Client: My target is a YCII-related domain-containing protein from Bacillota: MKSPGKNSTPTSFRKASADMAQFIAFLTLSERMLAKKDWNDADETLVMEHFARLQRFAKQGKVIMAGRTQDDPPVGLVLFYAESLEDANDFIEDDPAVMGDVMRAVVRPYKVAVSNALLS

The starting nanobody is: QVQLAESGGGLVQAGGSLRLSCAASGRTSRFRVDGWFRQAPGKERDFVAGINSKEGGPYYADSVKGRFTITRDNYKNTLYLQMDSLKPEDTAVYYCKGKVRIDETGEVVRVWGQGTLVTVSS

How does it sit?

Consultant: All structures and binding effects here are computed, not measured. Numbering runs sequentially along each chain, without an antibody scheme. The CDRs meet an acidic target stretch containing E86, D90, E93 and D94. The framework joins in: its F37 and F47 lie against target G100, and its D46 forms salt bridges with target R32 and K36.

Client: With that as the baseline, what about N52Y with S53G?

Consultant: In CDR2, both original residues hydrogen-bond with target D94. This variant scores far below the baseline. It has no reliable modelled placement, so new contacts are unknown. Tyrosine may fit poorly, or glycine may loosen the loop.

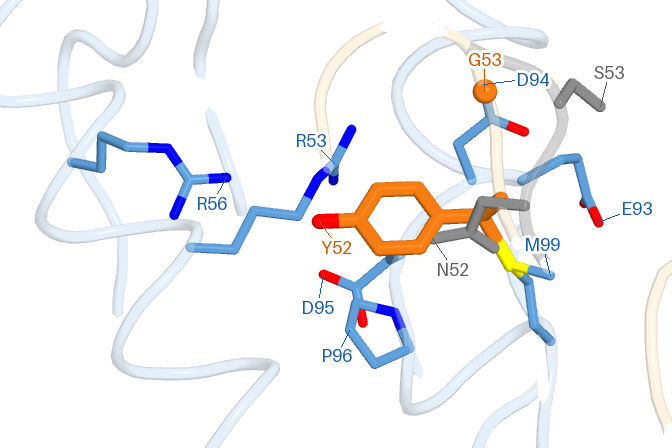
N52Y and S53G are shown near target E93, D94 and P96, with old side chains gray, new ones orange and target residues blue. Dashes in these pictures mark polar contacts in a single prediction; a bond that most other predictions lack is treated as absent in the text.

Client: And S53K with K99Y?

Consultant: S53 bonds through its backbone to target D94, while K99 in CDR3 pairs with D94 and rests against target E93. The modelled interface improves, making this the baseline. K53 keeps the backbone bond and adds a salt bridge to target D90, and Y99 still lies against E93. The new charge pair may help, though neither replacement is isolated.

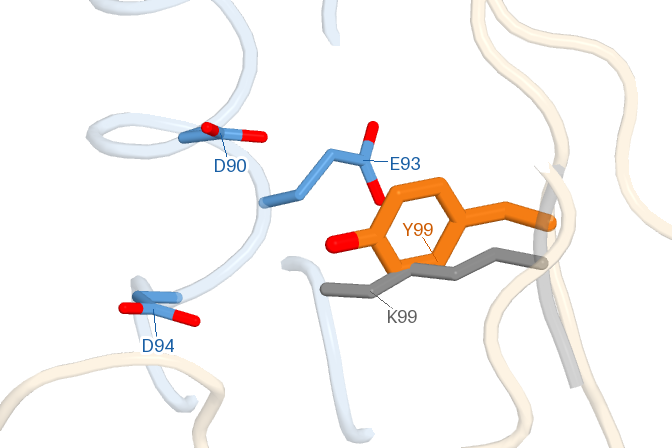
K99Y is shown with target D90, E93 and D94.

Client: What does R101Q do?

Consultant: This CDR3 arginine contacts target N89 and forms salt bridges with E86 and D90. The replacement is predicted to boost binding and is carried forward. Glutamine hydrogen-bonds to target N89, D90 and the E86 backbone, while binder Y99 gains a bond to D90. Well-placed neutral groups apparently suit this spot better than charge.

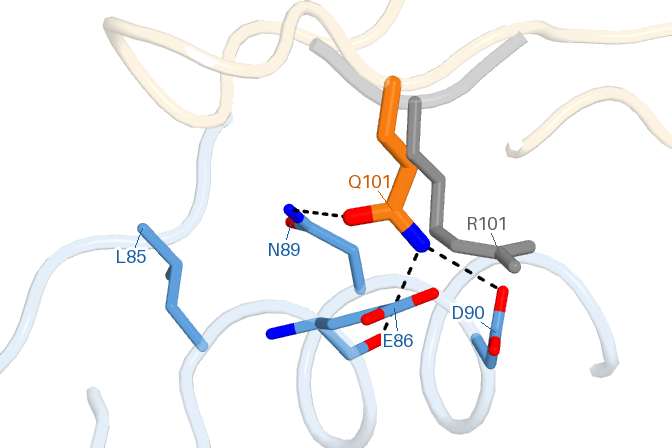
R101Q appears beside target E86, N89 and D90.

Client: How about R30H, Q101Y and G106Y together?

Consultant: R30 in CDR1 pairs with target E86, Q101 makes the bonds just described, and the backbone of G106 in CDR3 bonds to target N89. The variant is expected to be a weaker binder. H30 hydrogen-bonds to E86 and both tyrosines reach target L85, but the bonds from 101 and 106 vanish, as does binder K53's salt bridge. Those losses probably outweigh new salt bridges elsewhere.

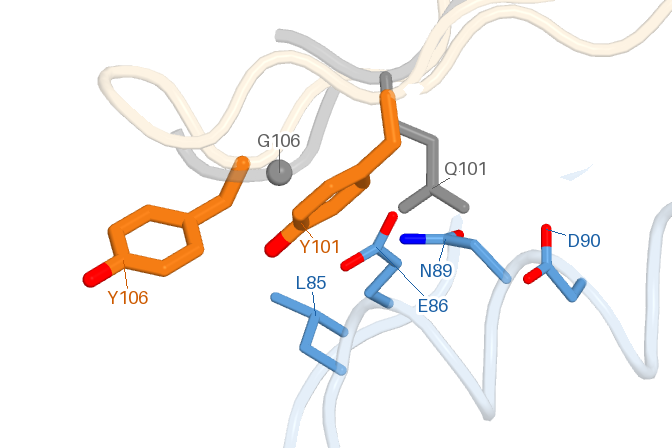
Q101Y and G106Y are drawn with target L85, E86 and N89.

Client: What about D34N, N52S and R110H?

Consultant: D34 in CDR1 sits near the like-charged target E93, and N52 rests on target D94. R110 in CDR3 pairs with target E93 and D101 and bonds to the V98 backbone. The combination is predicted to be helpful and becomes the baseline. N34 grazes target E93 and M99, S52 stays against D94, and H110 hydrogen-bonds to E93. Relief of charge repulsion is plausible, but the credit cannot be divided.

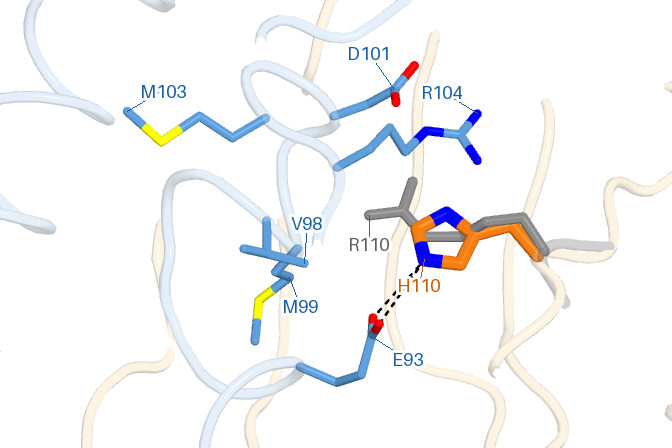
R110H is shown with target E93, V98 and D101.

Client: And N34M?

Consultant: N34 makes only glancing contact with target E93 and M99. With methionine, the modelled interface deteriorates sharply. M34 settles against M99, but binder R45, K54 and K97 lose hydrogen bonds to the target. The longer side chain may shift the whole nanobody.

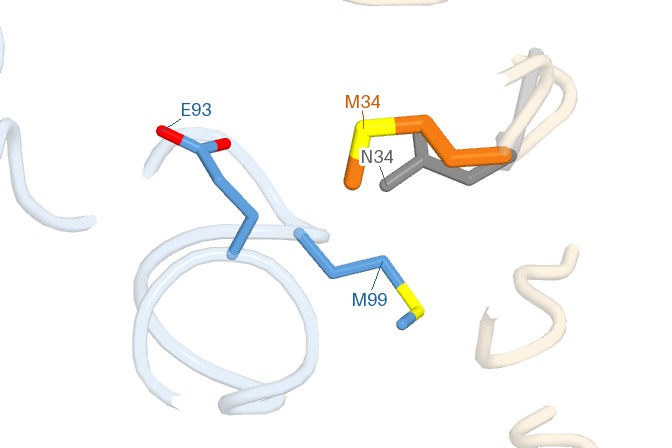
N34M appears with target E93 and M99.

Client: What happens with K54R?

Consultant: K54 in CDR2 bonds through its backbone to target D94. The replacement is predicted to be harmless but no advance, so the baseline stands. Arginine keeps that bond and pairs with target D87, while binder E55 comes near the like-charged D94, perhaps cancelling the gain.

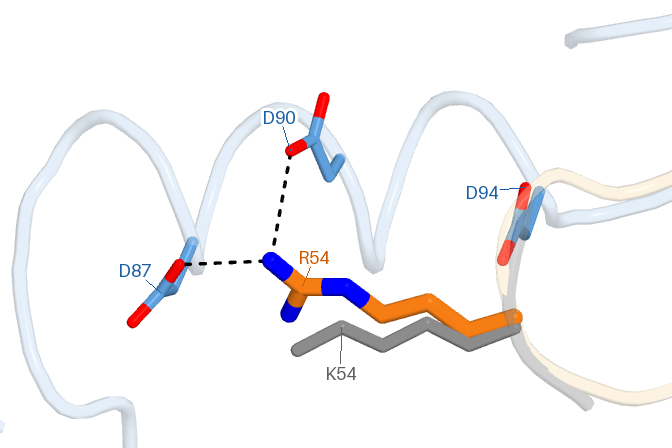
K54R is drawn with target D87, D90 and D94.

Client: And next door, K53R?

Consultant: K53 has a salt bridge to target D90 and a backbone bond to D94. The variant scores about level with the baseline, so lysine stays. Arginine reproduces both contacts, suggesting that either positive side chain serves.

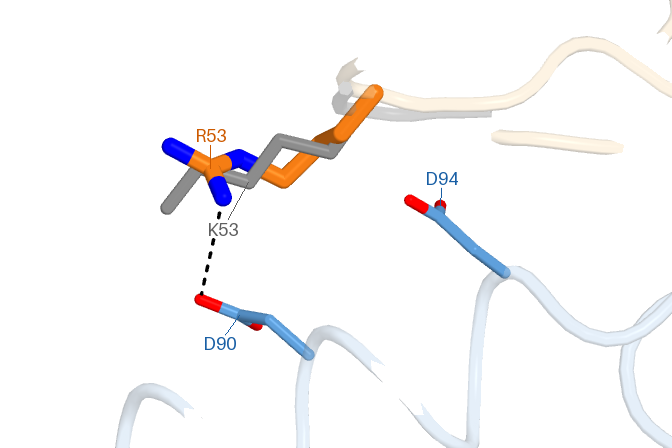
K53R is shown beside target D90 and D94.

Client: How do R32H, K97E and G106T fare?

Consultant: Binder R32, in CDR1, has no lasting target contact. In CDR3, K97 bonds to the backbone of target M99, and G106 to target N89. This set is predicted to diminish binding greatly. H32 brushes target D90, E97 pairs with target R104, and T106 lies on target V107 and R108. Both original hydrogen bonds disappear, possibly because CDR3 is displaced.

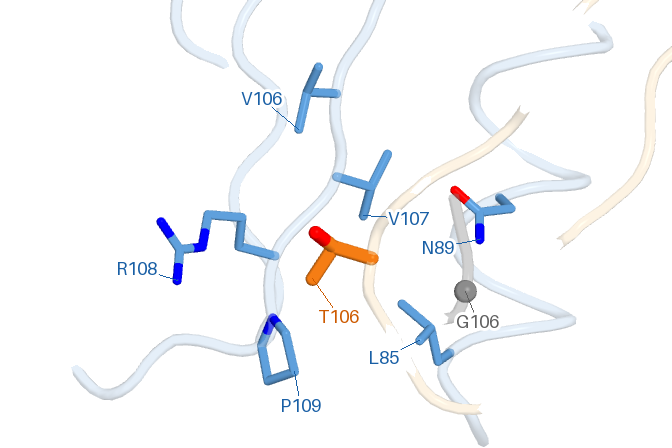
G106T appears with target N89, V107 and R108.

Client: What about S52Y with G106A?

Consultant: S52 rests on target D94, and G106 bonds to target N89. The variant scores below the baseline. Y52 touches target D94 and M99, and A106 keeps the bond while adding target L85. However, binder Y59 and K97 lose their M99 contacts, so tyrosine may crowd them, although alanine could share the blame.

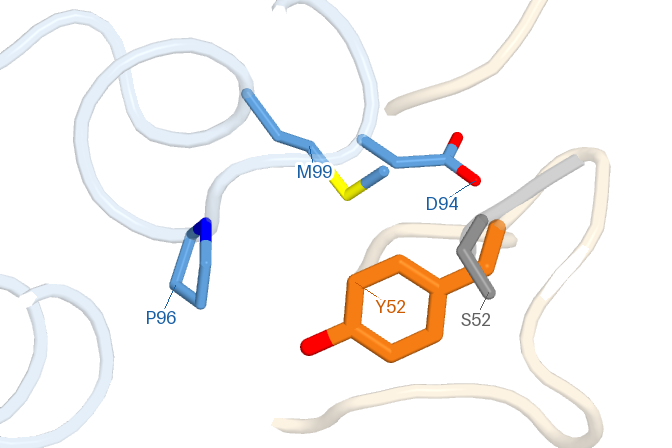
S52Y is drawn with target D94, P96 and M99.

Client: And Y59K with K97R?

Consultant: Y59 in CDR2 spans target E49, P96 and M99, and K97 bonds to the M99 backbone. Predicted binding is essentially unchanged, and the baseline stays. K59 retains only P96, whereas R97 bonds to the backbones of target V98 and M99 and pairs with D101. A gain may offset a loss.

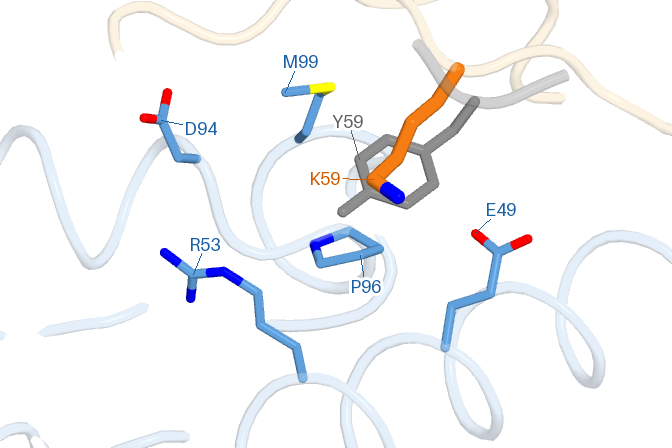
Y59K is shown with target E49, P96 and M99.

Client: What does V108Y do?

Consultant: V108 in CDR3 nestles against target N89 and E93. The replacement is predicted to be harmful. Tyrosine keeps N89, reaches target A105 and hydrogen-bonds to E93, but binder R30 and Q101 lose contacts with target E86. The ring may push these residues away.

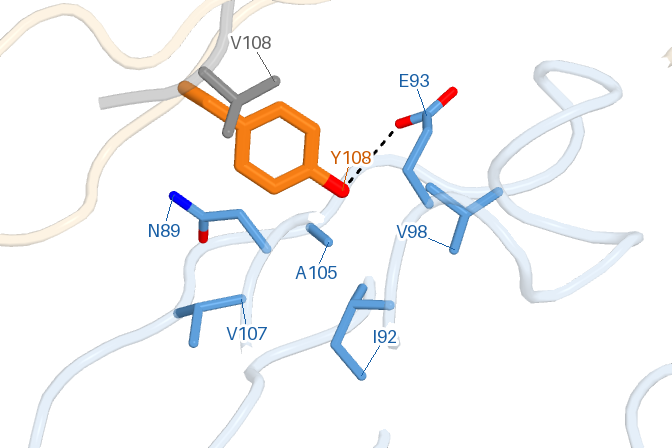
V108Y appears among target N89, E93 and A105.

Client: How about R30K?

Consultant: R30 lies against target E86 and forms a salt bridge with it. The modelled interface is about as good, and arginine is retained. Lysine touches E86 without the bridge, suggesting that this charge pair matters little.

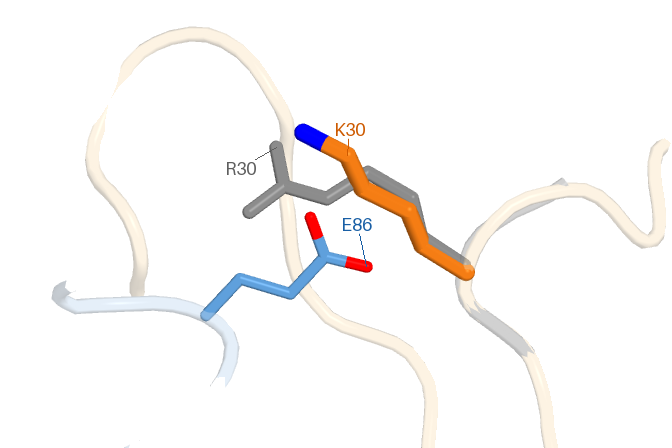
R30K is drawn beside target E86.

Client: And T105P?

Consultant: T105 in CDR3 only skims target L85. Proline is predicted to be harmless, though it is not adopted. It skims L85 too, so this position probably contributes little.

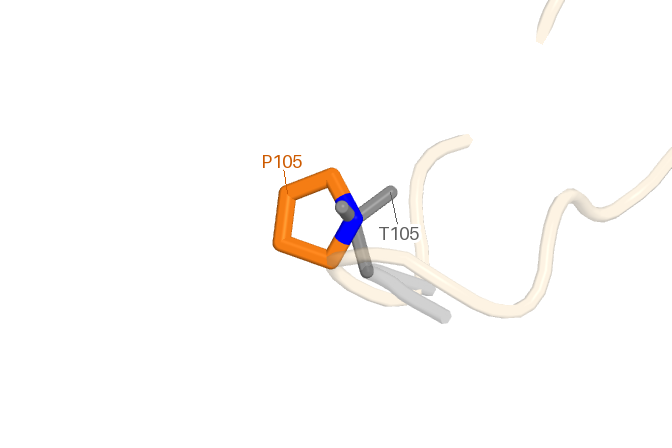
T105P is shown with no target residue near enough to draw.

Client: What about R32L with S52R?

Consultant: Binder R32 has no regular partner, and S52 touches target D94. The variant scores on a par with the baseline, which stays. L32 also finds no partner, while R52 touches target D94 and M99. Binder Y59 and K97 lose their M99 contacts, as with Y52, but new contacts from binder F47 and K54 may compensate. Size alone therefore seems not to explain the tyrosine variants.

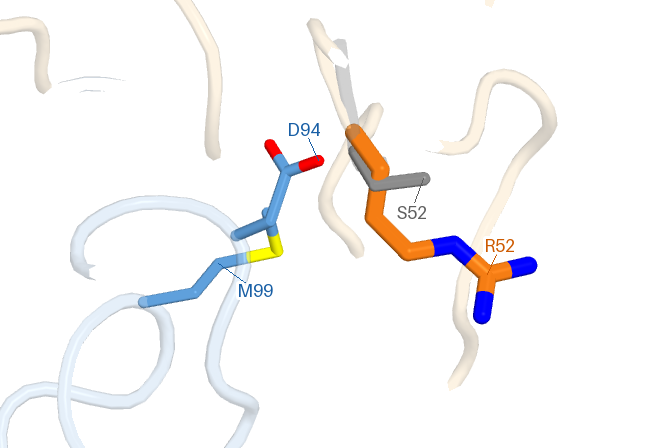
S52R appears with target D94 and M99.

Client: And G50R with V108A?

Consultant: G50 in CDR2 hardly reaches target M99, and V108 lies on target N89 and E93. This is expected to be a weaker binder. R50 pairs with target E49 and meets P96 and M99, while A108 keeps valine's partners. Binder R30, S52 and K53 lose close packing, suggesting a less snug fit, which either replacement could cause.

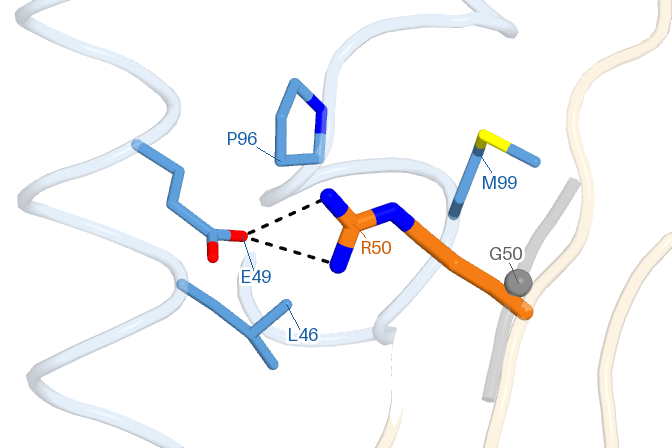
G50R is drawn with target E49, P96 and M99.

Client: Which design is best overall?

Consultant: The one carrying D34N, N52S, S53K, K99Y, R101Q and R110H. It scores far above the start, with a confidently predicted interface: QVQLAESGGGLVQAGGSLRLSCAASGRTSRFRVNGWFRQAPGKERDFVAGISKKEGGPYYADSVKGRFTITRDNYKNTLYLQMDSLKPEDTAVYYCKGYVQIDETGEVVHVWGQGTLVTVSS

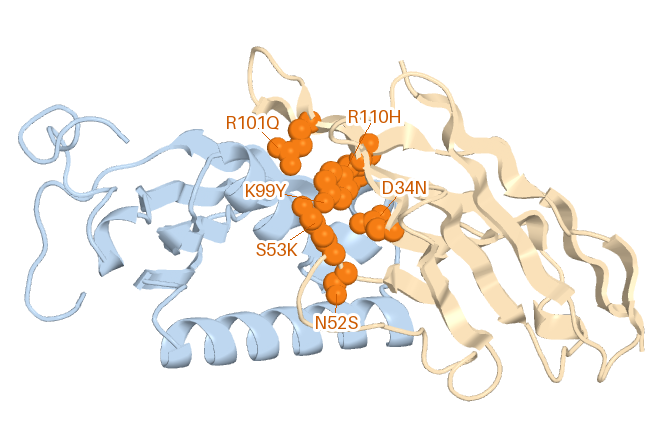
The final complex shows the target in pale blue and the binder in pale orange, with side chains that differ from the start as orange spheres.

Client: So what does this target want from a binder?

Consultant: The predictions favor meeting its acidic stretch with selective charge and well-placed hydrogen bonds. On the binder, that means lysine or arginine at 53 facing target D90, and glutamine at 101, the only individually isolated gain. Tyrosine at 99, histidine at 110, serine at 52 and asparagine at 34 are favored as parts of combinations. Extra salt bridges alone do not ensure better predicted binding.

They also favor keeping the backbone bonds from binder 53, 54 and 106, a positive side chain at 97 reaching the target M99 backbone, and compact valine at 108. Framework F37, D46 and F47 supply further contacts, though no variant tests them. Avoid methionine at 34 and tyrosine at 108. Be wary too of tyrosine at 52 or 101, arginine at 50, glutamate at 97 and anything larger than glycine at 106, although that evidence comes only from combined replacements.